Client: The target is the divalent-cation tolerance protein CutA from a Euryarchaeota archaeon: MDMRLVLVTHPSKEHAERITRGVIDAKLAACVLVTDVKSFYNWEGTLNEDDEVVTILKTSTDKVKMLKNIFETNHD

The starting antibody Fv, numbered sequentially along each chain, is: VH: QVQLVQSGAEVKKPGASVKVSCKASGYDFTVYIMHWVRQAPGQRLEWMGDIFAWSSETGYNQKFKGRVTITRDTSASTAYMELSSLRSEDTAVYYCARQKLLAPDSWGQGTLVTVSS VL: DIVMTQSPLSLPVTPGEPASISCRSRQSLSKSKRFHALAWYLQKPGQSPQLLIYKVSNRASGVPDRFSGSGSGTDFTLKISRVEAEDVGVYYCFQMNHSPHTFGGGTKLEIK

Backbone model:
Amino acid sequence: MDMRLVLVTHPSKEHAERITRGVIDAKLAACVLVTDVKSFYNWEGTLNEDDEVVTILKTSTDKVKMLKNIFETNHD
Amino acid sequence: QVQLVQSGAEVKKPGASVKVSCKASGYDFTVYIMHWVRQAPGQRLEWMGDIFAWSSETGYNQKFKGRVTITRDTSASTAYMELSSLRSEDTAVYYCARQKLLAPDSWGQGTLVTVSS
Amino acid sequence: DIVMTQSPLSLPVTPGEPASISCRSRQSLSKSKRFHALAWYLQKPGQSPQLLIYKVSNRASGVPDRFSGSGSGTDFTLKISRVEAEDVGVYYCFQMNHSPHTFGGGTKLEIK
């Protein structure tokens, strides 16, 4: 019954969509929402403002560990 | 001690198919992306495609336009690349490479595929 | 396809001296600086490629600190502060921001 939300940012819609297909195919999330965002972050001492895409993955507690491993291993 | 061990060299006739295997060890195969890259004699490296080891999601270089099929068997920790309708221009060394942090970081030893009449 | 152009094509170097290799993409790889998937590889004679640098400037595990990478947008550089005999081989840049992922044409580093 435990639902978890995982948010991951992506540099492009193409990247987000490919990740989404892989996650859904592996049954690691029941639903993935994809939305455009503005990101603000410091990089090498300078404030950056970029267009990025967020995936919001609706998943369960028993699958969140694998999702985290996949993203931390491949994505940063 | 990540290792990627590829199947042995092959000699093929034009029009045949080849299936190269890449057996992984020393890491959790199921959370990495596996790439396939080839290199014709004296030429640059050329990306062929990849597969998410945790799913069947693949990406292909359209240059090969339906001739390449990338698969994996998670129970065997093994990735496969099949190239069909072989031509002499497909003579190359074929590599598998595991991705980490937006770059392939560990490479197999390479599999020489020779296509000749 | 994103064409990656390397220069020089051949680079003879005296041991102990610095070397610099350029890689230029036809278009910017990403608007977001944290998502530049630009890597450098060394392929020694008869061997598989080995990763030197990932994400523009990060050294891969086990790579000596005489190797460094820099750049942004369309222009990227690999530098070797002091070339050693073991550095001989062909260097490739590689982008993974856009499909198909593409390699540069290679730069052959030789000891003279």
């Amino acid at each position: 019954m435990d639902m978890r939300l995982v948010l991951v940012t992506h540099p492009s819609k193409e990247h987000a969509e490919r990740i989404t297909r892989g996650v859904i195919d592996a049954k690691l999330a029941a639903c993935v929402l994809v939305t455009d965002v503005k990101s603000f972050y410091n990089w090498e001492g300078t404030l950056n403002e970029d267009d990025e895409v967020v995936t919001i993955l609706k998943t369960s507690t028993d699958k969140v560990k694998m999702l985290k491993n996949i993203f931390e291993t491949n994505h940063d | 001690q990540v290792q990627l061990v590829q199947s042995g060299a092959e000699v093929k006739k034009p029009g045949a198919s080849v299936k190269v295997s890449c057996k992984a060890s020393g890491y959790d195969f199921t959370v990495y992306i596996m790439h396939w890259v080839r290199q014709a004699p004296g030429q640059r490296l050329e990306w062929m495609g990849d597969i998410f080891a945790w799913s069947s999601e693949t990406g292909y270089n359209q240059k090969f336009k339906g001739r390449v099929t990338i698969t994996r068997d998670t129970s065997a920790s093994t990735a496969y690349m099949e190239l069909s309708s072989l031509r002499s221009e497909d003579t190359a060394v074929y590599y598998c490479a595991r991705q980490k942090l937006l770059a392939p970081d560990s490479w197999g030893q390479g599999t020489l595929v020779t296509v000749s009449s | 396809d994103i064409v990656m152009t390397q220069s020089p094509l051949s680079l003879p170097v005296t041991p102990g001296e610095p070397a610099s290799i350029s890689c230029r993409s036809r278009q910017s790889l990403s608007k977001s600086k944290r998502f530049h998937a630009l890597a450098w590889y060394l392929q020694k004679p008869g061997q598989s490629p080995q990763l030197l640098i990932y994400k523009v400037s990060n050294r891969a595990s086990g790579v000596p600190d005489r190797f460094s990478g820099s750049g942004s947008g369309t222009d990227f550089t690999l530098k070797i502060s002091r070339v050693e005999a073991e550095d001989v081989g062909v260097y490739y840049c590689f982008q993974m921001n856009h499909s198909p992922h593409t390699f540069g044409g290679g730069t052959k580093l030789e000891i003279k």

Consultant: All structures and shifts in binding discussed here are computational predictions, with no measurement to confirm them.

Client: What does heavy-chain L102Q with light-chain K55N do? L102 shares a backbone hydrogen bond with target N74, and K55 forms a salt bridge with target D76.

Consultant: The pair is computed to be neutral, so the starting design remains the current lead. Q102 only grazes the target, while N55 hydrogen-bonds to target D76, perhaps replacing part of the salt bridge's contribution.

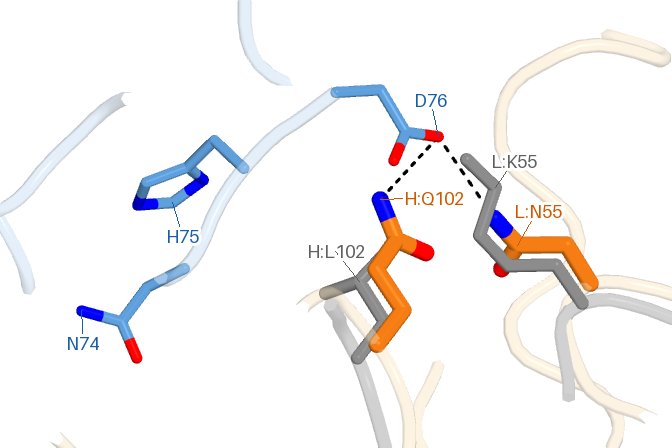
Heavy-chain L102Q and light-chain K55N near target N74, H75 and D76, with old side chains gray, new ones orange and target residues blue. In every panel, a dashed line is a polar contact in that particular model; the text goes by what most predictions agree on, which may be fewer bonds.

Client: And heavy-chain Q99E with light-chain R34V? Q99 skims target N74, while R34 lies against target Y41 and W43 and pairs with E52.

Consultant: This mutant is computed to be unfavorable. E99 stays peripheral, and V34 has no lasting contact. A short valine probably cannot reach the target's aromatic rings, though the added heavy-chain charge may also matter.

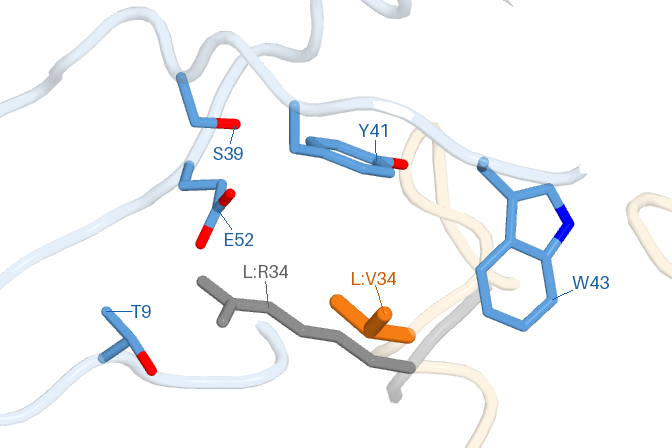
Light-chain R34V with target Y41, W43 and E52.

Client: How about heavy-chain F52Q/K100R/L101Y? F52 in CDR-H2 rests on target R18, I19 and G22. In CDR-H3, K100 brushes target T73 and L101 bonds to its backbone.

Consultant: The combination is computed to be favorable and becomes the current lead. Q52 hydrogen-bonds to the backbone of target R18, and R100 remains marginal. Y101 makes backbone bonds with target T73 and N74 and leans on D76. Better anchoring of both loops is plausible, but no change is isolated.

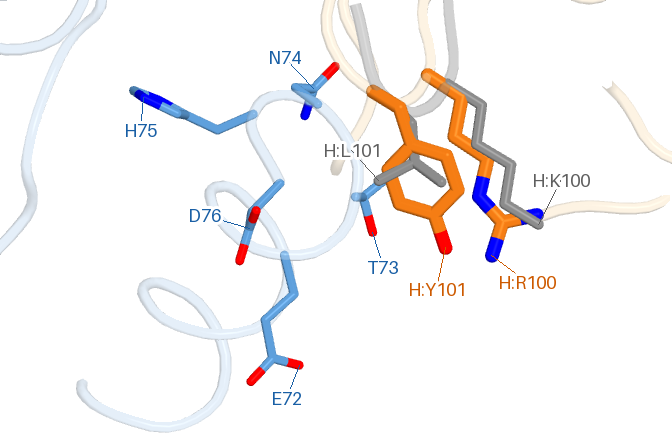
Heavy-chain L101Y and K100R beside target T73, N74 and D76.

Client: What about heavy-chain S55V/E57W? Both original residues touch target G22, and E57 also contacts R21 through a salt bridge.

Consultant: That is computed to be strongly unfavorable. V55 reaches target G22, D25 and A26, while W57 covers R18, R21 and G22 without a charge pair. Glycine lets a partner approach this helix closely, so extra bulk may disturb the fit.

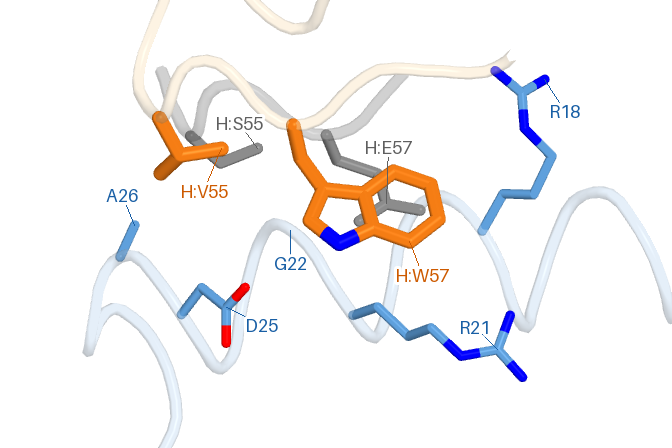
Heavy-chain E57W and S55V against target R18, R21, G22, D25 and A26.

Client: Take heavy-chain T58P with light-chain S99W. T58 hardly meets target R18, and S99 in CDR-L3 hydrogen-bonds to target E14.

Consultant: No real difference is computed. P58 stays at the fringe, and W99 spreads over target E14, H15 and R18. That added surface may offset the lost hydrogen bonding and the loss of heavy-chain E57's salt bridge.

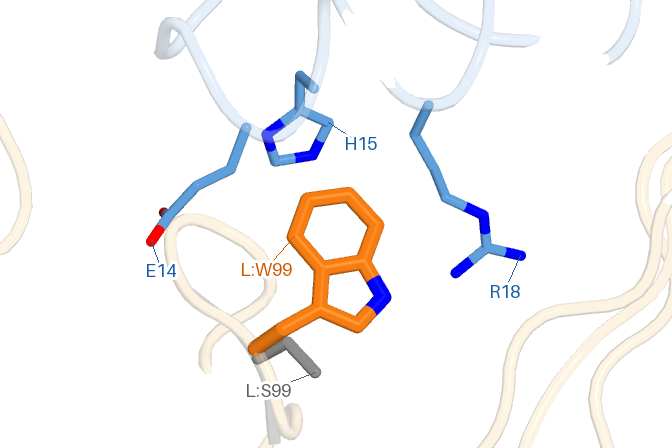
Light-chain S99W with target E14, H15 and R18.

Client: What happens with heavy-chain Y32Q/D50G/E57D? Y32 sits against target T73, while D50 and E57 pair with target R18 and R21, respectively.

Consultant: The effect is computed to be very unfavorable. Q32 still meets target T73, but G50 loses contact, and the shorter D57 lies near target D25 instead of pairing with R21. Exchanging both salt bridges for a repulsion is the likely problem.

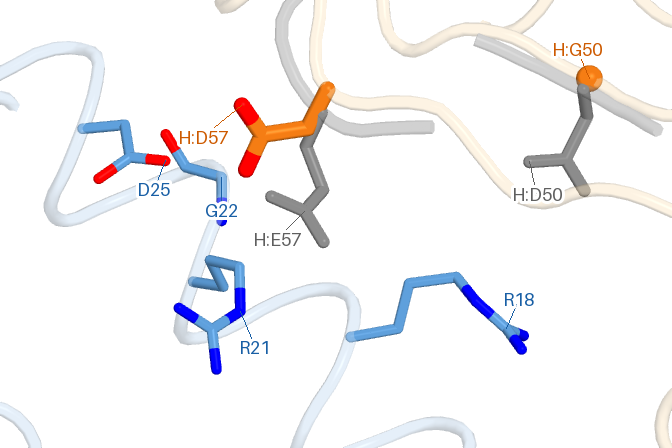
Heavy-chain E57D and D50G near target R18, R21, G22 and D25.

Client: And heavy-chain D50E/S55Q/T58W? D50 pairs with target R18, S55 touches target G22, and T58 is at the interface's edge.

Consultant: It is computed to be unfavorable by a wide margin. E50 keeps its salt bridge, Q55 still touches target G22, and W58 finds no stable partner. Heavy-chain E57 and light-chain K55 lose their salt bridges, suggesting that the larger side chains shift the fit.

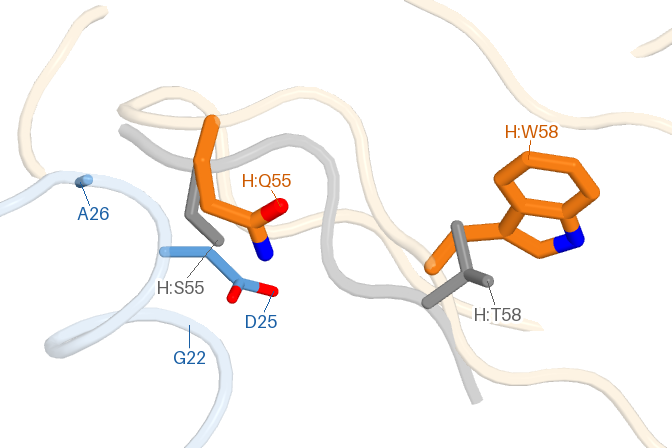
Heavy-chain S55Q and T58W with target G22, D25 and A26.

Client: How does light-chain F35G/S99T fare? F35 in CDR-L1 contacts target T9, H10, P11 and E52, and S99 bonds to target E14.

Consultant: Predicted binding is essentially unchanged. T99 keeps the hydroxyl and the bonds to target E14. G35 gives up nearly all the ring's contacts, but light-chain S32 and K33 gain hydrogen bonds to target D50. The ring appears dispensable.

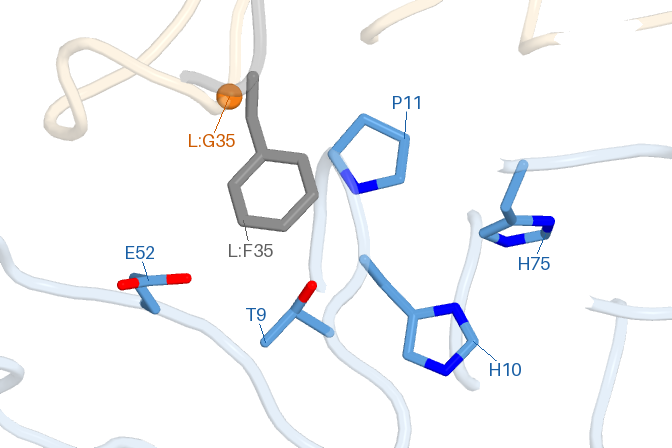
Light-chain F35G beside target T9, H10, P11 and E52.

Client: What of heavy-chain V31I with light-chain F35N? V31 in CDR-H1 touches target M66 and I70 and has a backbone bond to N74. F35 lies by target T9 through P11 and E52.

Consultant: Together they are computed to be favorable, giving a new current lead. I31 retains those contacts and adds a backbone bond to target T73, while N35 hydrogen-bonds to target E52. A larger aliphatic group on a hydrophobic patch and an amide beside an acid could both help.

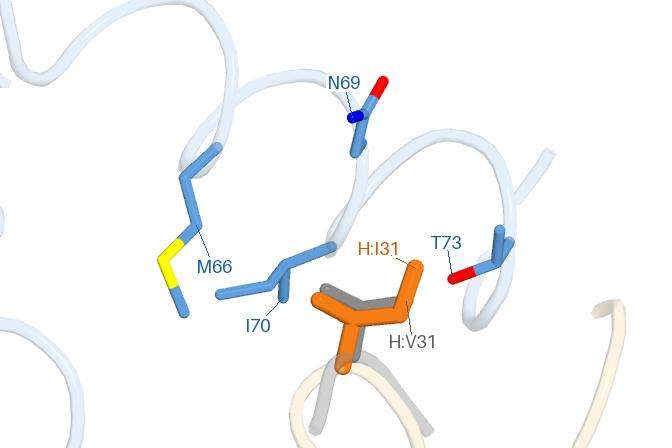
Heavy-chain V31I against target M66, N69, I70 and T73.

Client: Suppose we take heavy-chain I31V/Y101I. I31 covers target M66 and I70, Y101 touches target D76, and both make backbone bonds to target T73 and N74.

Consultant: These changes are computed to be unfavorable. V31 loses the bond to target T73, and I101 loses target N74 and D76. The larger residues may seat these loops better, though their shares cannot be separated.

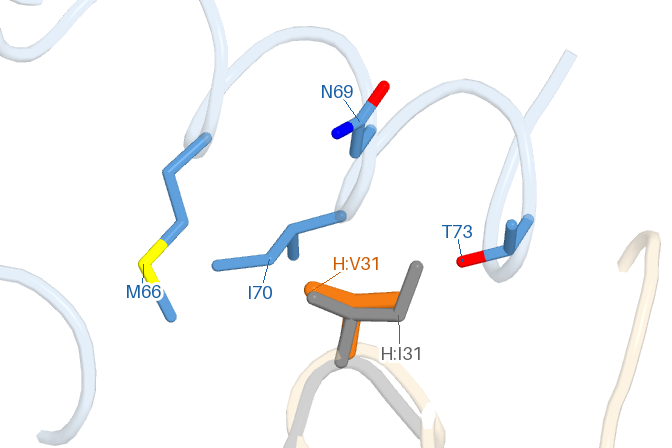
Heavy-chain I31V with target M66, N69, I70 and T73.

Client: And heavy-chain I33F with light-chain S32R/A37I? I33 contacts and hydrogen-bonds to target N74, S32 touches target D50, and A37 scarcely reaches target P11.

Consultant: Despite offering more bulk, the mutant is computed to be unfavorable. F33 keeps target N74, R32 extends along target D50, D51 and E52, and I37 meets target P11. However, heavy-chain Q99 and Y101 lose bonds to target N74's backbone, which may outweigh the gains.

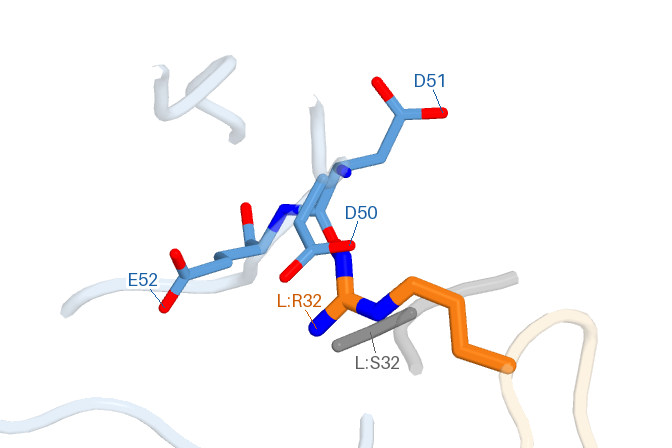
Light-chain S32R along target D50, D51 and E52.

Client: What about heavy-chain Y101F/L102F with light-chain N97L? Y101 meets target T73, N74 and D76, and L102 meets target P11, N74 and H75. N97 hydrogen-bonds to target P11 and S12.

Consultant: This set is computed to be about neutral. F101 keeps bonds to target T73 and N74, and F102 adds contact with target H15. L97 touches target P11 without hydrogen bonding, and CDR-H1 loses backbone bonds too. Extra packing seems to balance the polar losses.

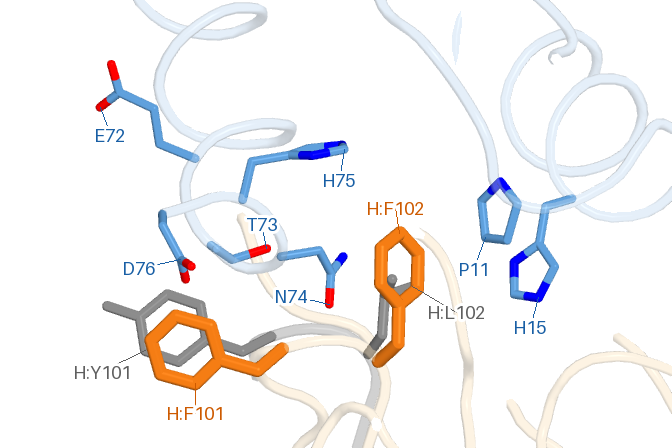
Heavy-chain L102F and Y101F with target P11, H15, T73, N74 and H75.

Client: How is heavy-chain W54V/E57Y? W54 lies against target I19 and I70, while E57 pairs with target R21 and touches G22.

Consultant: The result is computed to be sharply unfavorable. V54 merely grazes target A26 and L28, and Y57 lies along target R21, G22 and D25. Valine probably cannot replace a large ring spanning hydrophobic residues from both target helices.

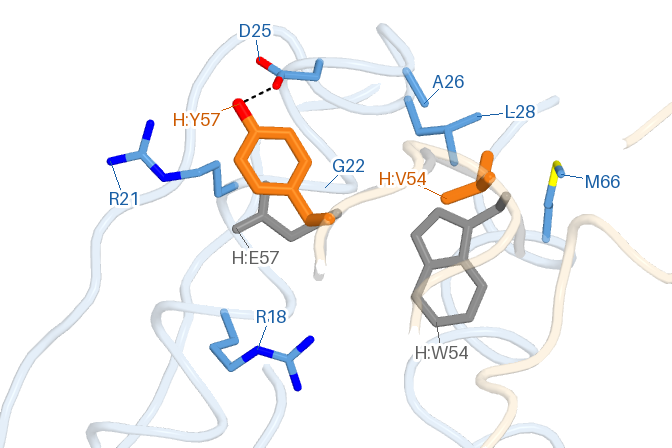
Heavy-chain W54V and E57Y near target R21, G22, D25, A26 and L28.

Client: And heavy-chain S55E/Y101F? S55 adjoins target G22, and Y101 engages target T73, N74 and D76.

Consultant: This pair is computed to be highly unfavorable. F101 preserves the tyrosine's contacts, but E55 and heavy-chain E57 both sit near acidic target D25. Since Y101F also appears in a neutral mutant, repulsion and crowding from S55E are the likelier cause.

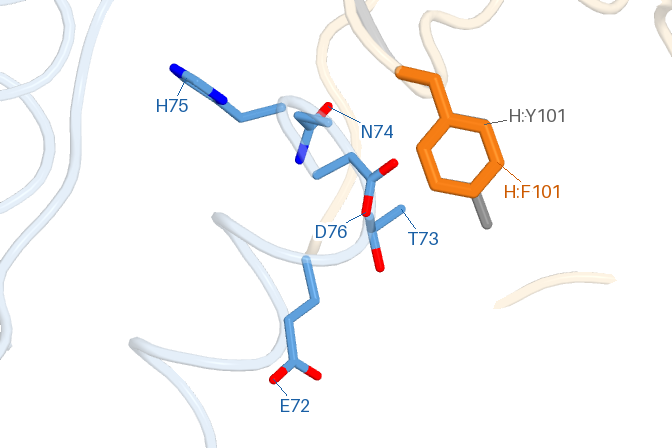
Heavy-chain Y101F beside target T73, N74 and D76.

Client: What does light-chain R34F/A37L do? R34 rests on target Y41 and forms salt bridges with D50 and E52. A37 only brushes target P11.

Consultant: It is computed to make little difference. F34 contacts target Y41 and W43, and L37 reaches target P11 and H15, perhaps compensating for the salt bridges. Compared with valine, this suggests that reaching the aromatic patch matters more than charge at light-chain position 34.

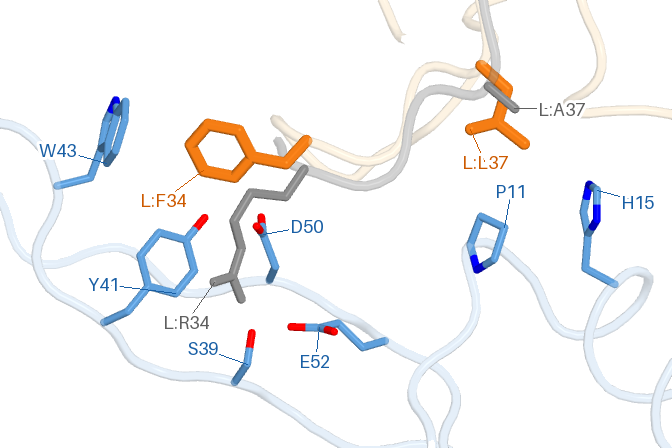
Light-chain R34F and A37L with target P11, H15, Y41, W43 and E52.

Client: How about heavy-chain Y32F/L102Y? Y32 touches target T73, while L102 contacts target P11 and H75 and bonds to N74's backbone.

Consultant: The mutant is computed to be favorable and takes over as the current lead. F32 keeps target T73. Y102 fits against target P11, H15, N74 and H75 and hydrogen-bonds to H75, although CDR-H1 loses backbone bonds. Phenylalanine at 102 gave similar packing in a neutral mutant, so the hydroxyl may help, but the accompanying changes differ.

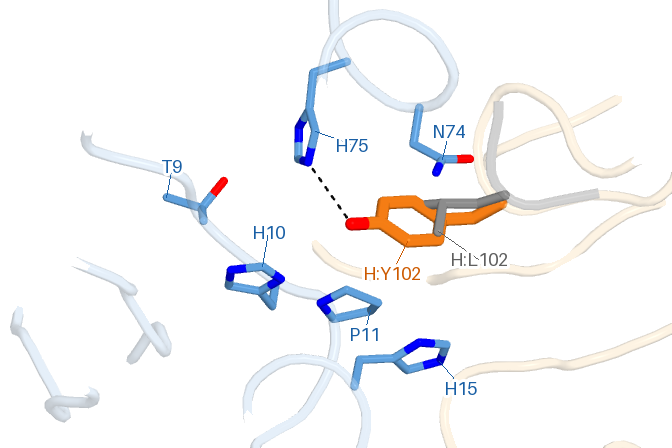
Heavy-chain L102Y among target P11, H15, N74 and H75.

Client: And heavy-chain E57Y with light-chain N58K? E57 contacts target G22 and pairs with R21, while N58 in CDR-L2 has no regular partner.

Consultant: The outcome is computed to be neutral, and the current lead stays. Y57 touches target R21 and G22, and K58 forms a salt bridge with target D76, possibly replacing the lost one. This also points toward heavy-chain W54V as the main liability in the earlier E57Y mutant.

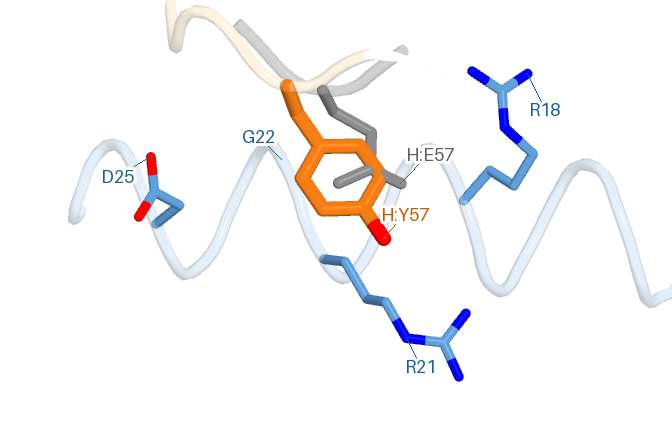
Heavy-chain E57Y near target R18, R21, G22 and D25.

Client: Which design comes out best overall?

Consultant: The current lead, carrying heavy-chain V31I/Y32F/F52Q/K100R/L101Y/L102Y and light-chain F35N. It is computed to be far more favorable than the start, with a confidently modelled interface. Its sequence is: VH: QVQLVQSGAEVKKPGASVKVSCKASGYDFTIFIMHWVRQAPGQRLEWMGDIQAWSSETGYNQKFKGRVTITRDTSASTAYMELSSLRSEDTAVYYCARQRYYAPDSWGQGTLVTVSS VL: DIVMTQSPLSLPVTPGEPASISCRSRQSLSKSKRNHALAWYLQKPGQSPQLLIYKVSNRASGVPDRFSGSGSGTDFTLKISRVEAEDVGVYYCFQMNHSPHTFGGGTKLEIK

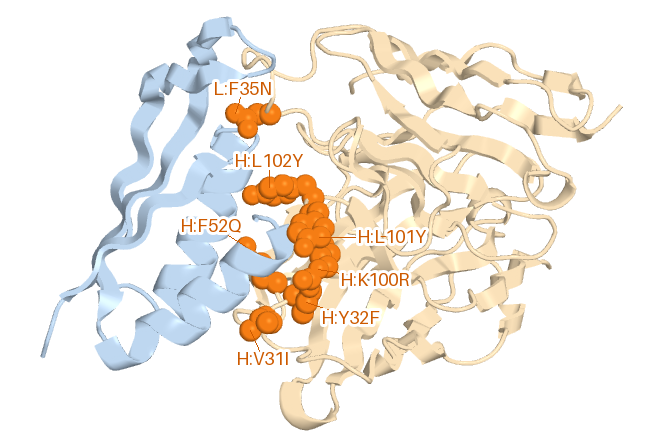
The final complex, with the target pale blue, the binder pale orange and side chains that differ from the start as orange spheres.

Client: So what does this target want from a binder?

Consultant: With the caveat that changes always came in groups, the predictions favor aromatic residues at heavy-chain 101 and 102, where tyrosines engage target T73 through H75 and the surface at P11 and H15. They favor hydrophobic cover of target I19, M66 and I70 by heavy-chain I31 and W54. Along the target's R18 to G22 helix, they favor heavy-chain D50 for a salt bridge, Q52 for a hydrogen bond and a small serine at 55. Heavy-chain 57 can pair with target R21 as glutamate, though tyrosine can be tolerated.

On the light chain, they favor a side chain at 34 long enough to reach target Y41, and asparagine at 35 beside target E52. They argue against shrinking heavy-chain W54, enlarging heavy-chain S55, placing acids close to target D25, or adding bulk that loosens CDR-H3's hold on target N74.